# Substitutions in a minibinder against Limosilactobacillus polyprenyl synthetase

This site on Limosilactobacillus polyprenyl synthetase mixes hydrophobic and polar side chains across helices and loops. A binder must cover the greasy surface while compensating any polar groups that it separates from water.

Target sequence: MKFPHHEELTEGLGTLVGQLPPLIKELLDPSVDATDRDLRLHLFALLTTGRELTMDQVQAACLPEFLALGMSMNPASFNPSQTTPGDLAQQKARTYLFPYLMNRYLAGLRLINTPAALLSEFEVDAGDLAIAQLQRLQYNYNAHFKVANYLADLKARTGLLASLTARHAMTSVTKSAEVIGLAGQIGQSLAVAAHIIDECDQLTTPTYFTERIVTGTYPLALLFTREREATWLDQFFAQPHRPSEADFARAAQLTIDNGRGPALEMAGELLSQTQLDVQVLPVGPAKDGLSQFITQVTNDIKSEY

Starting 64-residue minibinder: MARRRRDDTPEERAEAYEAFQEAMERFLEKLAEIEENWANSYDEEFWEELDELNDELVDAARRL

Co-folded model of the target and the binder:
Amino acid sequence: MKFPHHEELTEGLGTLVGQLPPLIKELLDPSVDATDRDLRLHLFALLTTGRELTMDQVQAACLPEFLALGMSMNPASFNPSQTTPGDLAQQKARTYLFPYLMNRYLAGLRLINTPAALLSEFEVDAGDLAIAQLQRLQYNYNAHFKVANYLADLKARTGLLASLTARHAMTSVTKSAEVIGLAGQIGQSLAVAAHIIDECDQLTTPTYFTERIVTGTYPLALLFTREREATWLDQFFAQPHRPSEADFARAAQLTIDNGRGPALEMAGELLSQTQLDVQVLPVGPAKDGLSQFITQVTNDIKSEY
Amino acid sequence: MARRRRDDTPEERAEAYEAFQEAMERFLEKLAEIEENWANSYDEEFWEELDELNDELVDAARRL
């Protein structure tokens, strides 16, 4: 759980979040996507490698988290069963929150002296994250959602956000556009792999699978299972009734039995490709630390499939 | 493609935001039909309609 600069980065994030208006802070749920956030902060720490982070570096690590918070509030997590006036007001407030957090991110880029050549790039990426959240909605409850759609969507959201964090980290230590771009590539693929692994780990919790189906946010393992157990799962999705508890339990078991292994294998392939990219980094502690981290994650998932 | 966001008047920005909210409501109302008939999540024609509504939603968002 702990990594170099962990306390410094979490305290910095806490300070920046603490500056938000109280109403906005009440809408935040710090447990949402916490594993993805921990990975981004760990990645930042591995890339910066210094004894102490500068104030600008701490801010640079935390600025993409405003985008992440905004993304957690967008309609991609819509729950139409909320009907009270208070629930509707909160949902509407969440819609307005993203423009505010986007502005906090963009303003922060100037405060940390972001190189002019990168400002436009980071601004476009922030807008693309918002668009990707809307494009994700076409996959909610979509029984035709496929593995390729899952990967493209995850790269465009979770991957792009981690790419931003990685590029902010490398911008603080080098001016080489090539090395900064490579760090972004590494961050994207590492975050996609880590997200798949975490998703597969949560499948062993029965309530997780049912919640994902009920909210229409289908896990990768289910998509692999549909490719292998098409007949039963097609019937599961084609029935006119909401599935029974017994149907959910069977779908969950089929997914663990048939889809979890292939999903972890895909994550392992992403980690292998990421390791090749890491070997292209300049010799130094960042290269060594990332290589060691990826090796450890790779070995951990090999024991599970 | 269209006017840059910084060139819009405050009234034009407010209208763009309202159009975005209306596009979102249309999309979500159609999606909610899955609660009435779960089989809609499997129906290709249903998804053709939702994909068109999502395209409209994304287009509205890009005007913000």
């Amino acid at each position: 759980m702990k990594f170099p600069h962990h306390e410094e980065l979490t305290e910095g994030l806490g300070t920046l979040v603490g500056q938000l208006p109280p109403l906005i802070k009440e809408l935040l749920d710090p447990s949402v996507d916490a594993t993805d956030r921990d990975l981004r902060l760990h990645l930042f720490a591995l890339l910066t490698t210094g004894r102490e982070l500068t104030m600008d570096q701490v801010q640079a690590a935390c600025l993409p988290e405003f985008l992440a918070l905004g993304m957690s509030m967008n309609p991609a997590s819509f729950n139409p069963s909320q009907t009270t006036p208070g629930d509707l007001a909160q949902q509407k407030a969440r819609t307005y929150l993203f423009p505010y957090l986007m502005n906090r991110y963009l303003a922060g880029l100037r405060l940390i002296n972001t190189p002019a050549a990168l400002l436009s790039e980071f601004e476009v990426d922030a807008g693309d994250l918002a668009i990707a959240q809307l494009q994700r909605l076409q996959y909610n409850y979509n029984a035709h959602f496929k593995v390729a759609n899952y990967l493209a969507d995850l790269k465009a959201r979770t991957g792009l956000l981690a790419s931003l964090t990685a590029r902010h980290a490398m911008t603080s230590v080098t001016k080489s556009a090539e090395v900064i771009g490579l760090a972004g590539q590494i961050g994207q693929s590492l975050a996609v792999a880590a997200h798949i692994i975490d998703e597969c780990d949560q499948l062993t919790t029965p309530t997780y699978f049912t919640e994902r189906i009920v909210t229409g946010t289908y896990p990768l393992a289910l998509l692999f299972t549909r490719e292998r157990e098409a007949t039963w799962l097609d019937q599961f999705f084609a029935q006119p009734h909401r599935p029974s508890e017994a149907d959910f339990a069977r779908a969950a078991q089929l997914t663990i039995d048939n889809g979890r292994g292939p999903a972890l294998e895909m994550a392992g392939e992403l980690l292998s490709q990421t390791q090749l990219d890491v070997q292209v980094l300049p010799v130094g502690p960042a290269k060594d630390g990332l290589s060691q981290f990826i090796t450890q994650v790779t070995n951990d998932i090999k024991s599970e499939y | 493609m269209a006017r840059r966001r910084r060139d819009d008047t405050p009234e034009e920005r407010a209208e763009a935001y309202e159009a975005f909210q209306e596009a979102m409501e249309r999309f979500l109302e159609k999606l909610a039909e899955i609660e009435e008939n779960w089989a809609n999540s499997y129906d290709e024609e249903f998804w053709e309609e939702l994909d068109e509504l999502n395209d409209e939603l994304v287009d509205a968002a890009r005007r913000l």

All structures and binding effects here are computed, and none is measured. Each mutant carries substitutions in the binder and is compared with the baseline, the best design up to that point.

## Methionine 1 to leucine, phenylalanine 20 to tyrosine, tyrosine 42 to alanine

This mutant scores far above the starting design and becomes the baseline. The start has no reliable docked structure, whereas Ala42 now rests against target Phe237 and makes a backbone hydrogen bond to target His144. Tyr20 meets target Thr95, and Leu1 makes no stable contact. A smaller residue 42 may let the backbone approach, but its effect is not isolated.

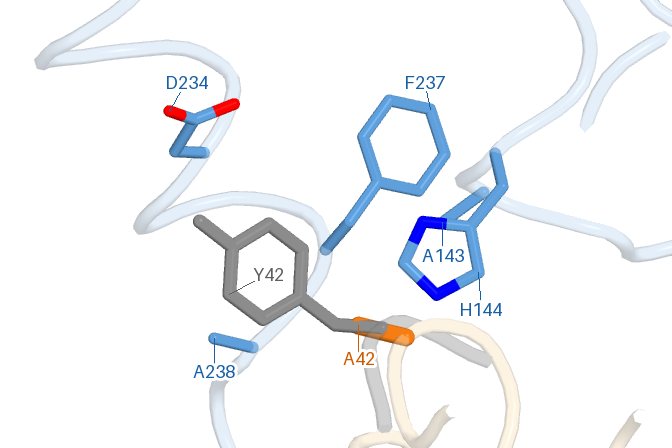
Tyrosine 42 (old, gray) to alanine (new, orange), with target Ala143, His144 and Phe237 in blue. These views use one predicted model apiece and draw its polar contacts as dashes; only those that persist from model to model count as bonds in the text.

## Glutamate 44 to arginine, leucine 64 to arginine

The pair is predicted to be strongly deleterious, leaving no dependable binding mode. In the baseline, Glu44 lies against target His144, while Leu64 has no lasting partner. Added positive charge may be unfavorable, though either position could be responsible.

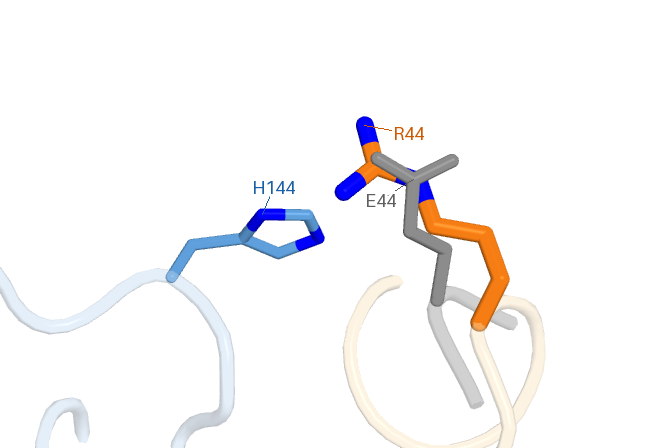
Glutamate 44 to arginine, beside target His144.

## Leucine 28 to alanine, asparagine 37 to lysine, alanine 39 to threonine

This combination greatly underperforms in silico and cannot be placed reliably. Baseline Leu28 contacts target Phe78, Asn37 contacts target Pro240, and Ala39 pairs its backbone with that of target Gln239. Shortening residue 28 may cost hydrophobic contact, and branched threonine may disturb the pairing.

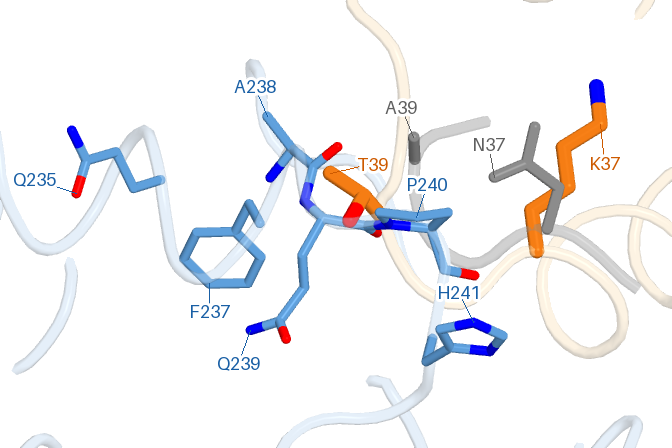
Alanine 39 to threonine and asparagine 37 to lysine, overlaid on the baseline pose near target Ala238, Gln239 and Pro240.

## Alanine 32 to glycine, alanine 39 to glycine

The two glycines are predicted to weaken binding sharply, and no convincing complex forms. Baseline Ala32 only grazes target Pro80, whereas Ala39 sits against target Ala238. Both alanines lie in helices, which glycine's flexibility may destabilize.

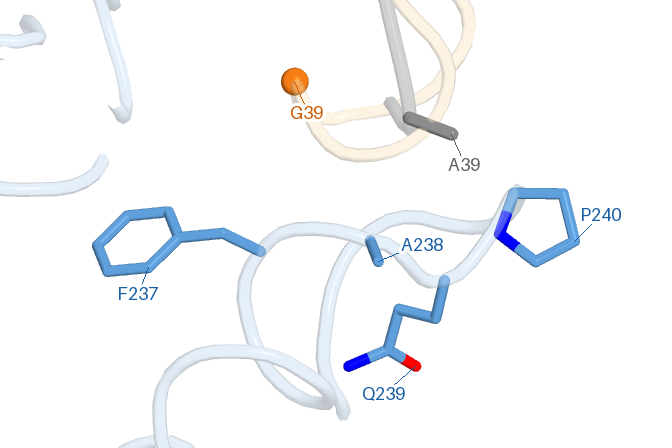
Alanine 39 to glycine, overlaid on the baseline pose near target Ala238 and Gln239.

## Glutamate 44 to histidine, asparagine 54 to aspartate

This mutant scores far below the baseline, and its placement is uncertain. Baseline Asn54 hydrogen-bonds to the backbone of target Leu134. Aspartate lacks the amide donor that this bond probably needs, although replacing Glu44 beside target His144 may also matter.

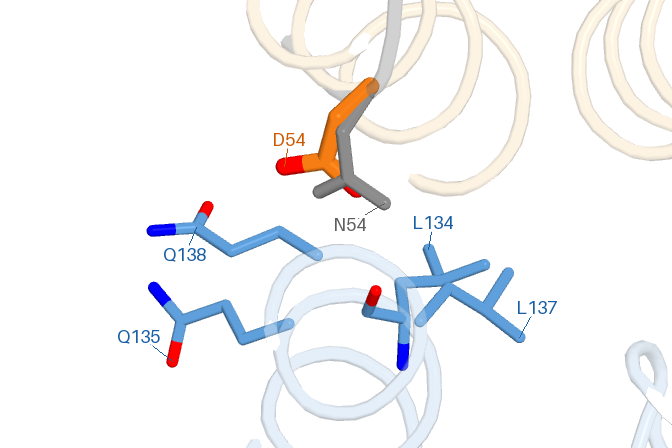
Asparagine 54 to aspartate, with target Leu134 and Gln138.

## Aspartate 43 to tyrosine, tryptophan 47 to threonine, arginine 62 to aspartate

Together these are predicted to be very harmful, with no credible docking. Baseline Trp47 covers target Gln138, Tyr141 and Asn142, Arg62 leans on target Ile131, and Asp43 brushes target His144. Threonine may be too short to replace the indole's contacts.

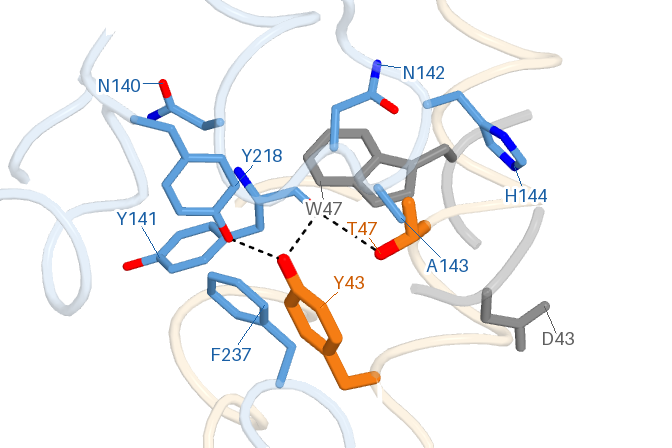
Tryptophan 47 to threonine and aspartate 43 to tyrosine, near target Tyr141, Asn142 and His144.

## Leucine 1 to isoleucine, tryptophan 47 to glutamine

The pair is predicted to be beneficial and is carried forward. Gln47 replaces aromatic packing with hydrogen bonds to target Asn142 and the backbone of target Tyr141. Residue 1 still has no stable partner, so the gain probably comes from an amide that suits this polar loop. Elsewhere, binder Trp38 loses contact with target Ile213 and its bond to target Phe236.

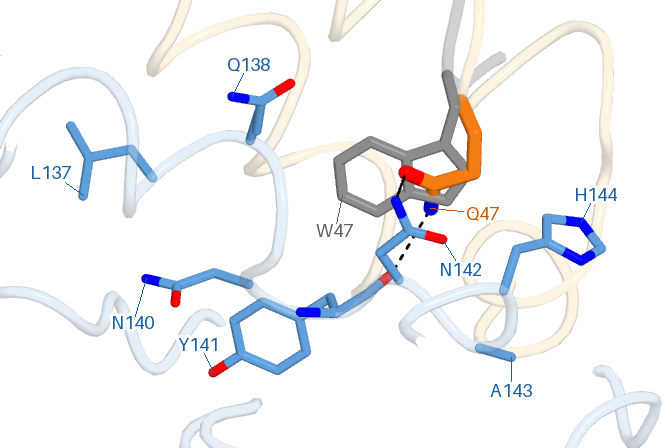
Tryptophan 47 to glutamine, with target Tyr141, Asn142 and His144.

## Tyrosine 17 to phenylalanine, glutamine 21 to glutamate, tryptophan 38 to phenylalanine

In silico, this mutant underperforms by a wide margin. Phe17 and Glu21 both retain contact with target Tyr96. Phe38 keeps the backbone bond to target Pro240 but exchanges target Val214, His241 and Arg242 for neighbors including Ile213, Phe236 and Phe237. The smaller ring may fit this region less well.

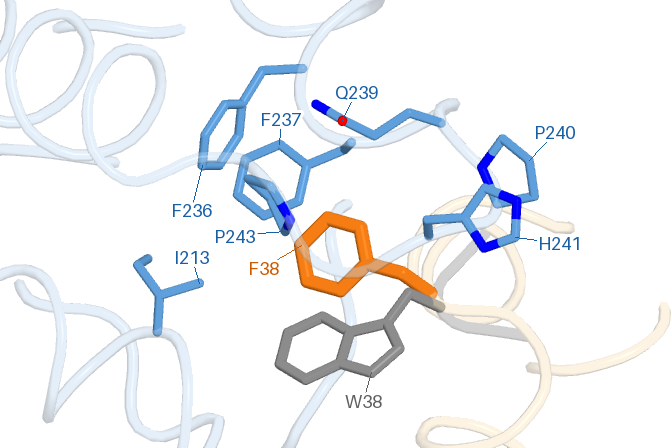
Tryptophan 38 to phenylalanine, among target Ile213, Phe236, Phe237 and Pro243.

## Tyrosine 20 to histidine, glutamate 25 to aspartate, alanine 42 to leucine

These substitutions are predicted to weaken binding greatly, and the docking becomes unreliable. Baseline Tyr20 now makes only marginal contacts, while Glu25 forms a salt bridge with target Lys92. Aspartate may fall short of that lysine, and leucine may crowd the approach to target Phe237.

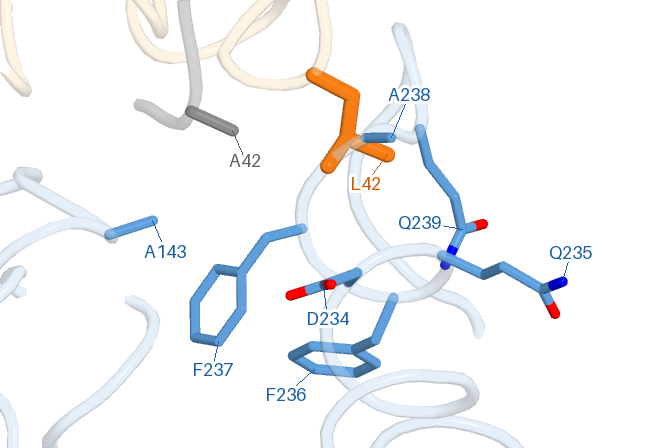
Alanine 42 to leucine, overlaid on the baseline pose near target Ala143 and Phe237.

## Asparagine 37 to valine, alanine 39 to serine, glutamate 44 to serine

The mutant scores far below the baseline. Val37 loosens contact with target Pro240, but Ser39 preserves the backbone pairing and Ser44, like the glutamate, skims target His144. Binder Trp38 even gains contacts. These differences do not explain so large a loss.

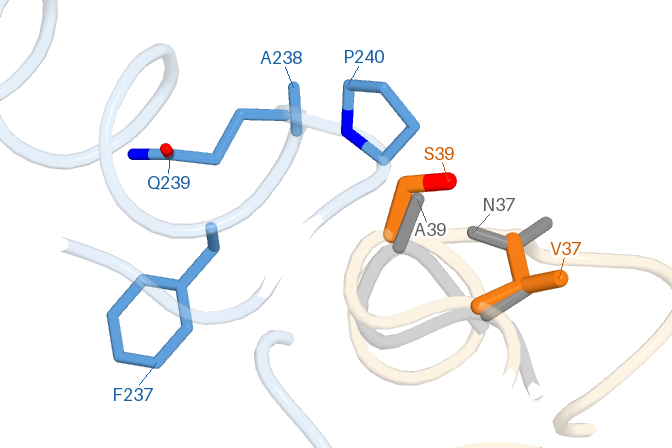
Alanine 39 to serine and asparagine 37 to valine, with target Ala238, Gln239 and Pro240.

## Alanine 32 to glycine, tryptophan 38 to phenylalanine, alanine 39 to glycine

This set is predicted to be deleterious. Phe38 shifts as before, Gly39 keeps its backbone bond but leaves target Ala238, and binder Glu25 loses its salt bridge. Reduced packing and more flexible helices are plausible causes.

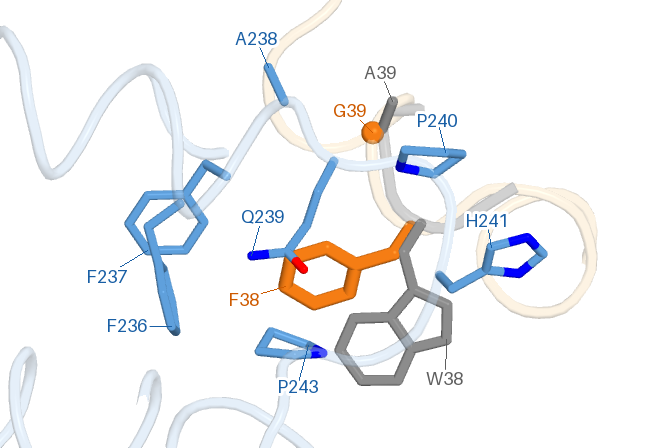
Tryptophan 38 to phenylalanine and alanine 39 to glycine, near target Phe237, Ala238 and Gln239.

## Tyrosine 17 to phenylalanine, leucine 31 to glutamine, leucine 50 to valine

This mutant outperforms the baseline in silico and replaces it. Where Leu31 contacts target Phe78 and Tyr141, Gln31 keeps the tyrosine contact and hydrogen-bonds to the backbone of target Leu137 and Asn140. Phe17 stays on target Tyr96, and Val50 grazes target Gln138. The new bonds may explain the gain, although binder Phe27 and Val58 also acquire contacts.

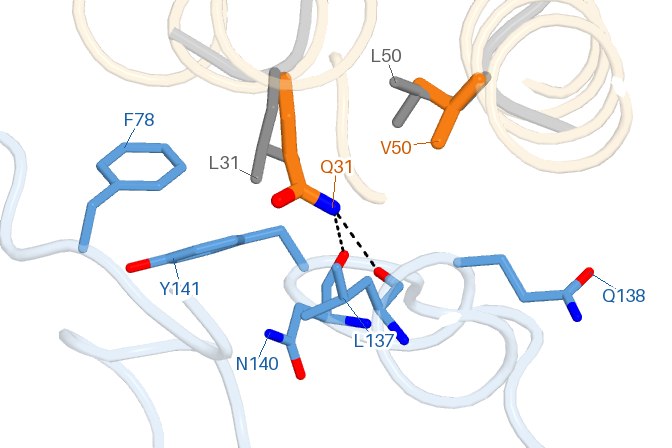
Leucine 31 to glutamine and leucine 50 to valine, with target Leu137, Gln138, Asn140 and Tyr141.

## Glutamine 21 to glutamate, serine 41 to alanine

The pair is predicted to be roughly neutral and is not retained. Glu21 trades packing for a hydrogen bond with target Tyr96. Ala41 preserves the backbone pairing with target Ala143, which needs no hydroxyl. With Phe17 and Glu21 each tolerated in other mutants, Phe38 is the likeliest cause of their earlier joint loss.

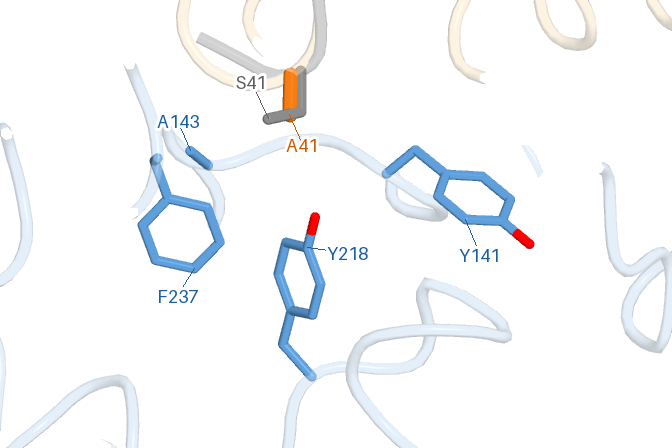
Serine 41 to alanine, near target Tyr141, Ala143 and Phe237.

## Alanine 32 to lysine, serine 41 to threonine, valine 50 to asparagine

These changes are predicted to be harmful. Thr41 and Asn50 add hydrogen bonds to the target backbone at Phe237 and Gln138 respectively, while Lys32 finds no steady partner. However, binder Gln31 loses both of its bonds to the target backbone and Phe27 leaves target Gln138, which may outweigh the additions.

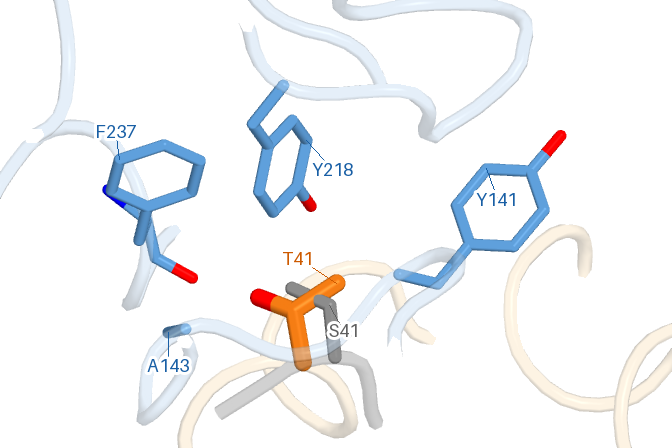
Serine 41 to threonine, near target Tyr141, Ala143 and Phe237.

## The resulting design

The best design scores far above the start and differs from it at Ile1, Phe17, Tyr20, Gln31, Ala42, Gln47 and Val50.

Final sequence: IARRRRDDTPEERAEAFEAYQEAMERFLEKQAEIEENWANSADEEFQEEVDELNDELVDAARRL

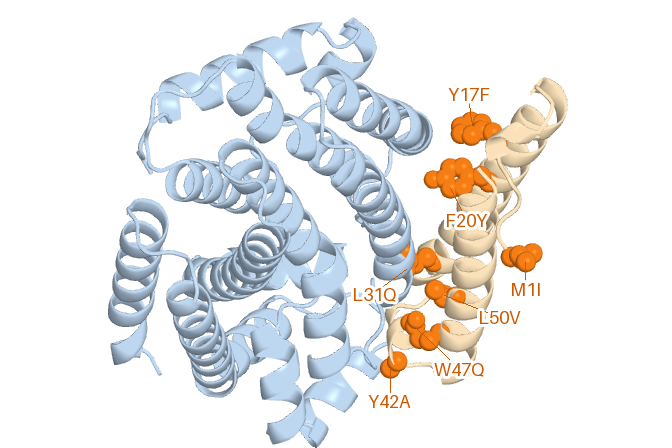
The final complex, with the target pale blue, the binder pale orange and side chains that differ from the start as orange spheres.

The predictions favor amides at binder positions 31, 47 and 54, hydrogen-bonded to the target backbone between Leu134 and Tyr141. They also favor a large aromatic at 38, with small residues at 39, 41 and 42, where the binder's own backbone bonds to two target loops. Supporting contacts come from an aromatic at 17 against target Tyr96 and from Glu25 opposite target Lys92.

Mutants with glycine at 32 and 39, phenylalanine at 38, a bulky residue at 42, threonine at 47, aspartate at 54 or a replacement for Glu44 are disfavored, as are extra hydrogen bonds gained at the expense of Gln31. Because every mutant combines substitutions, each of these preferences remains an inference.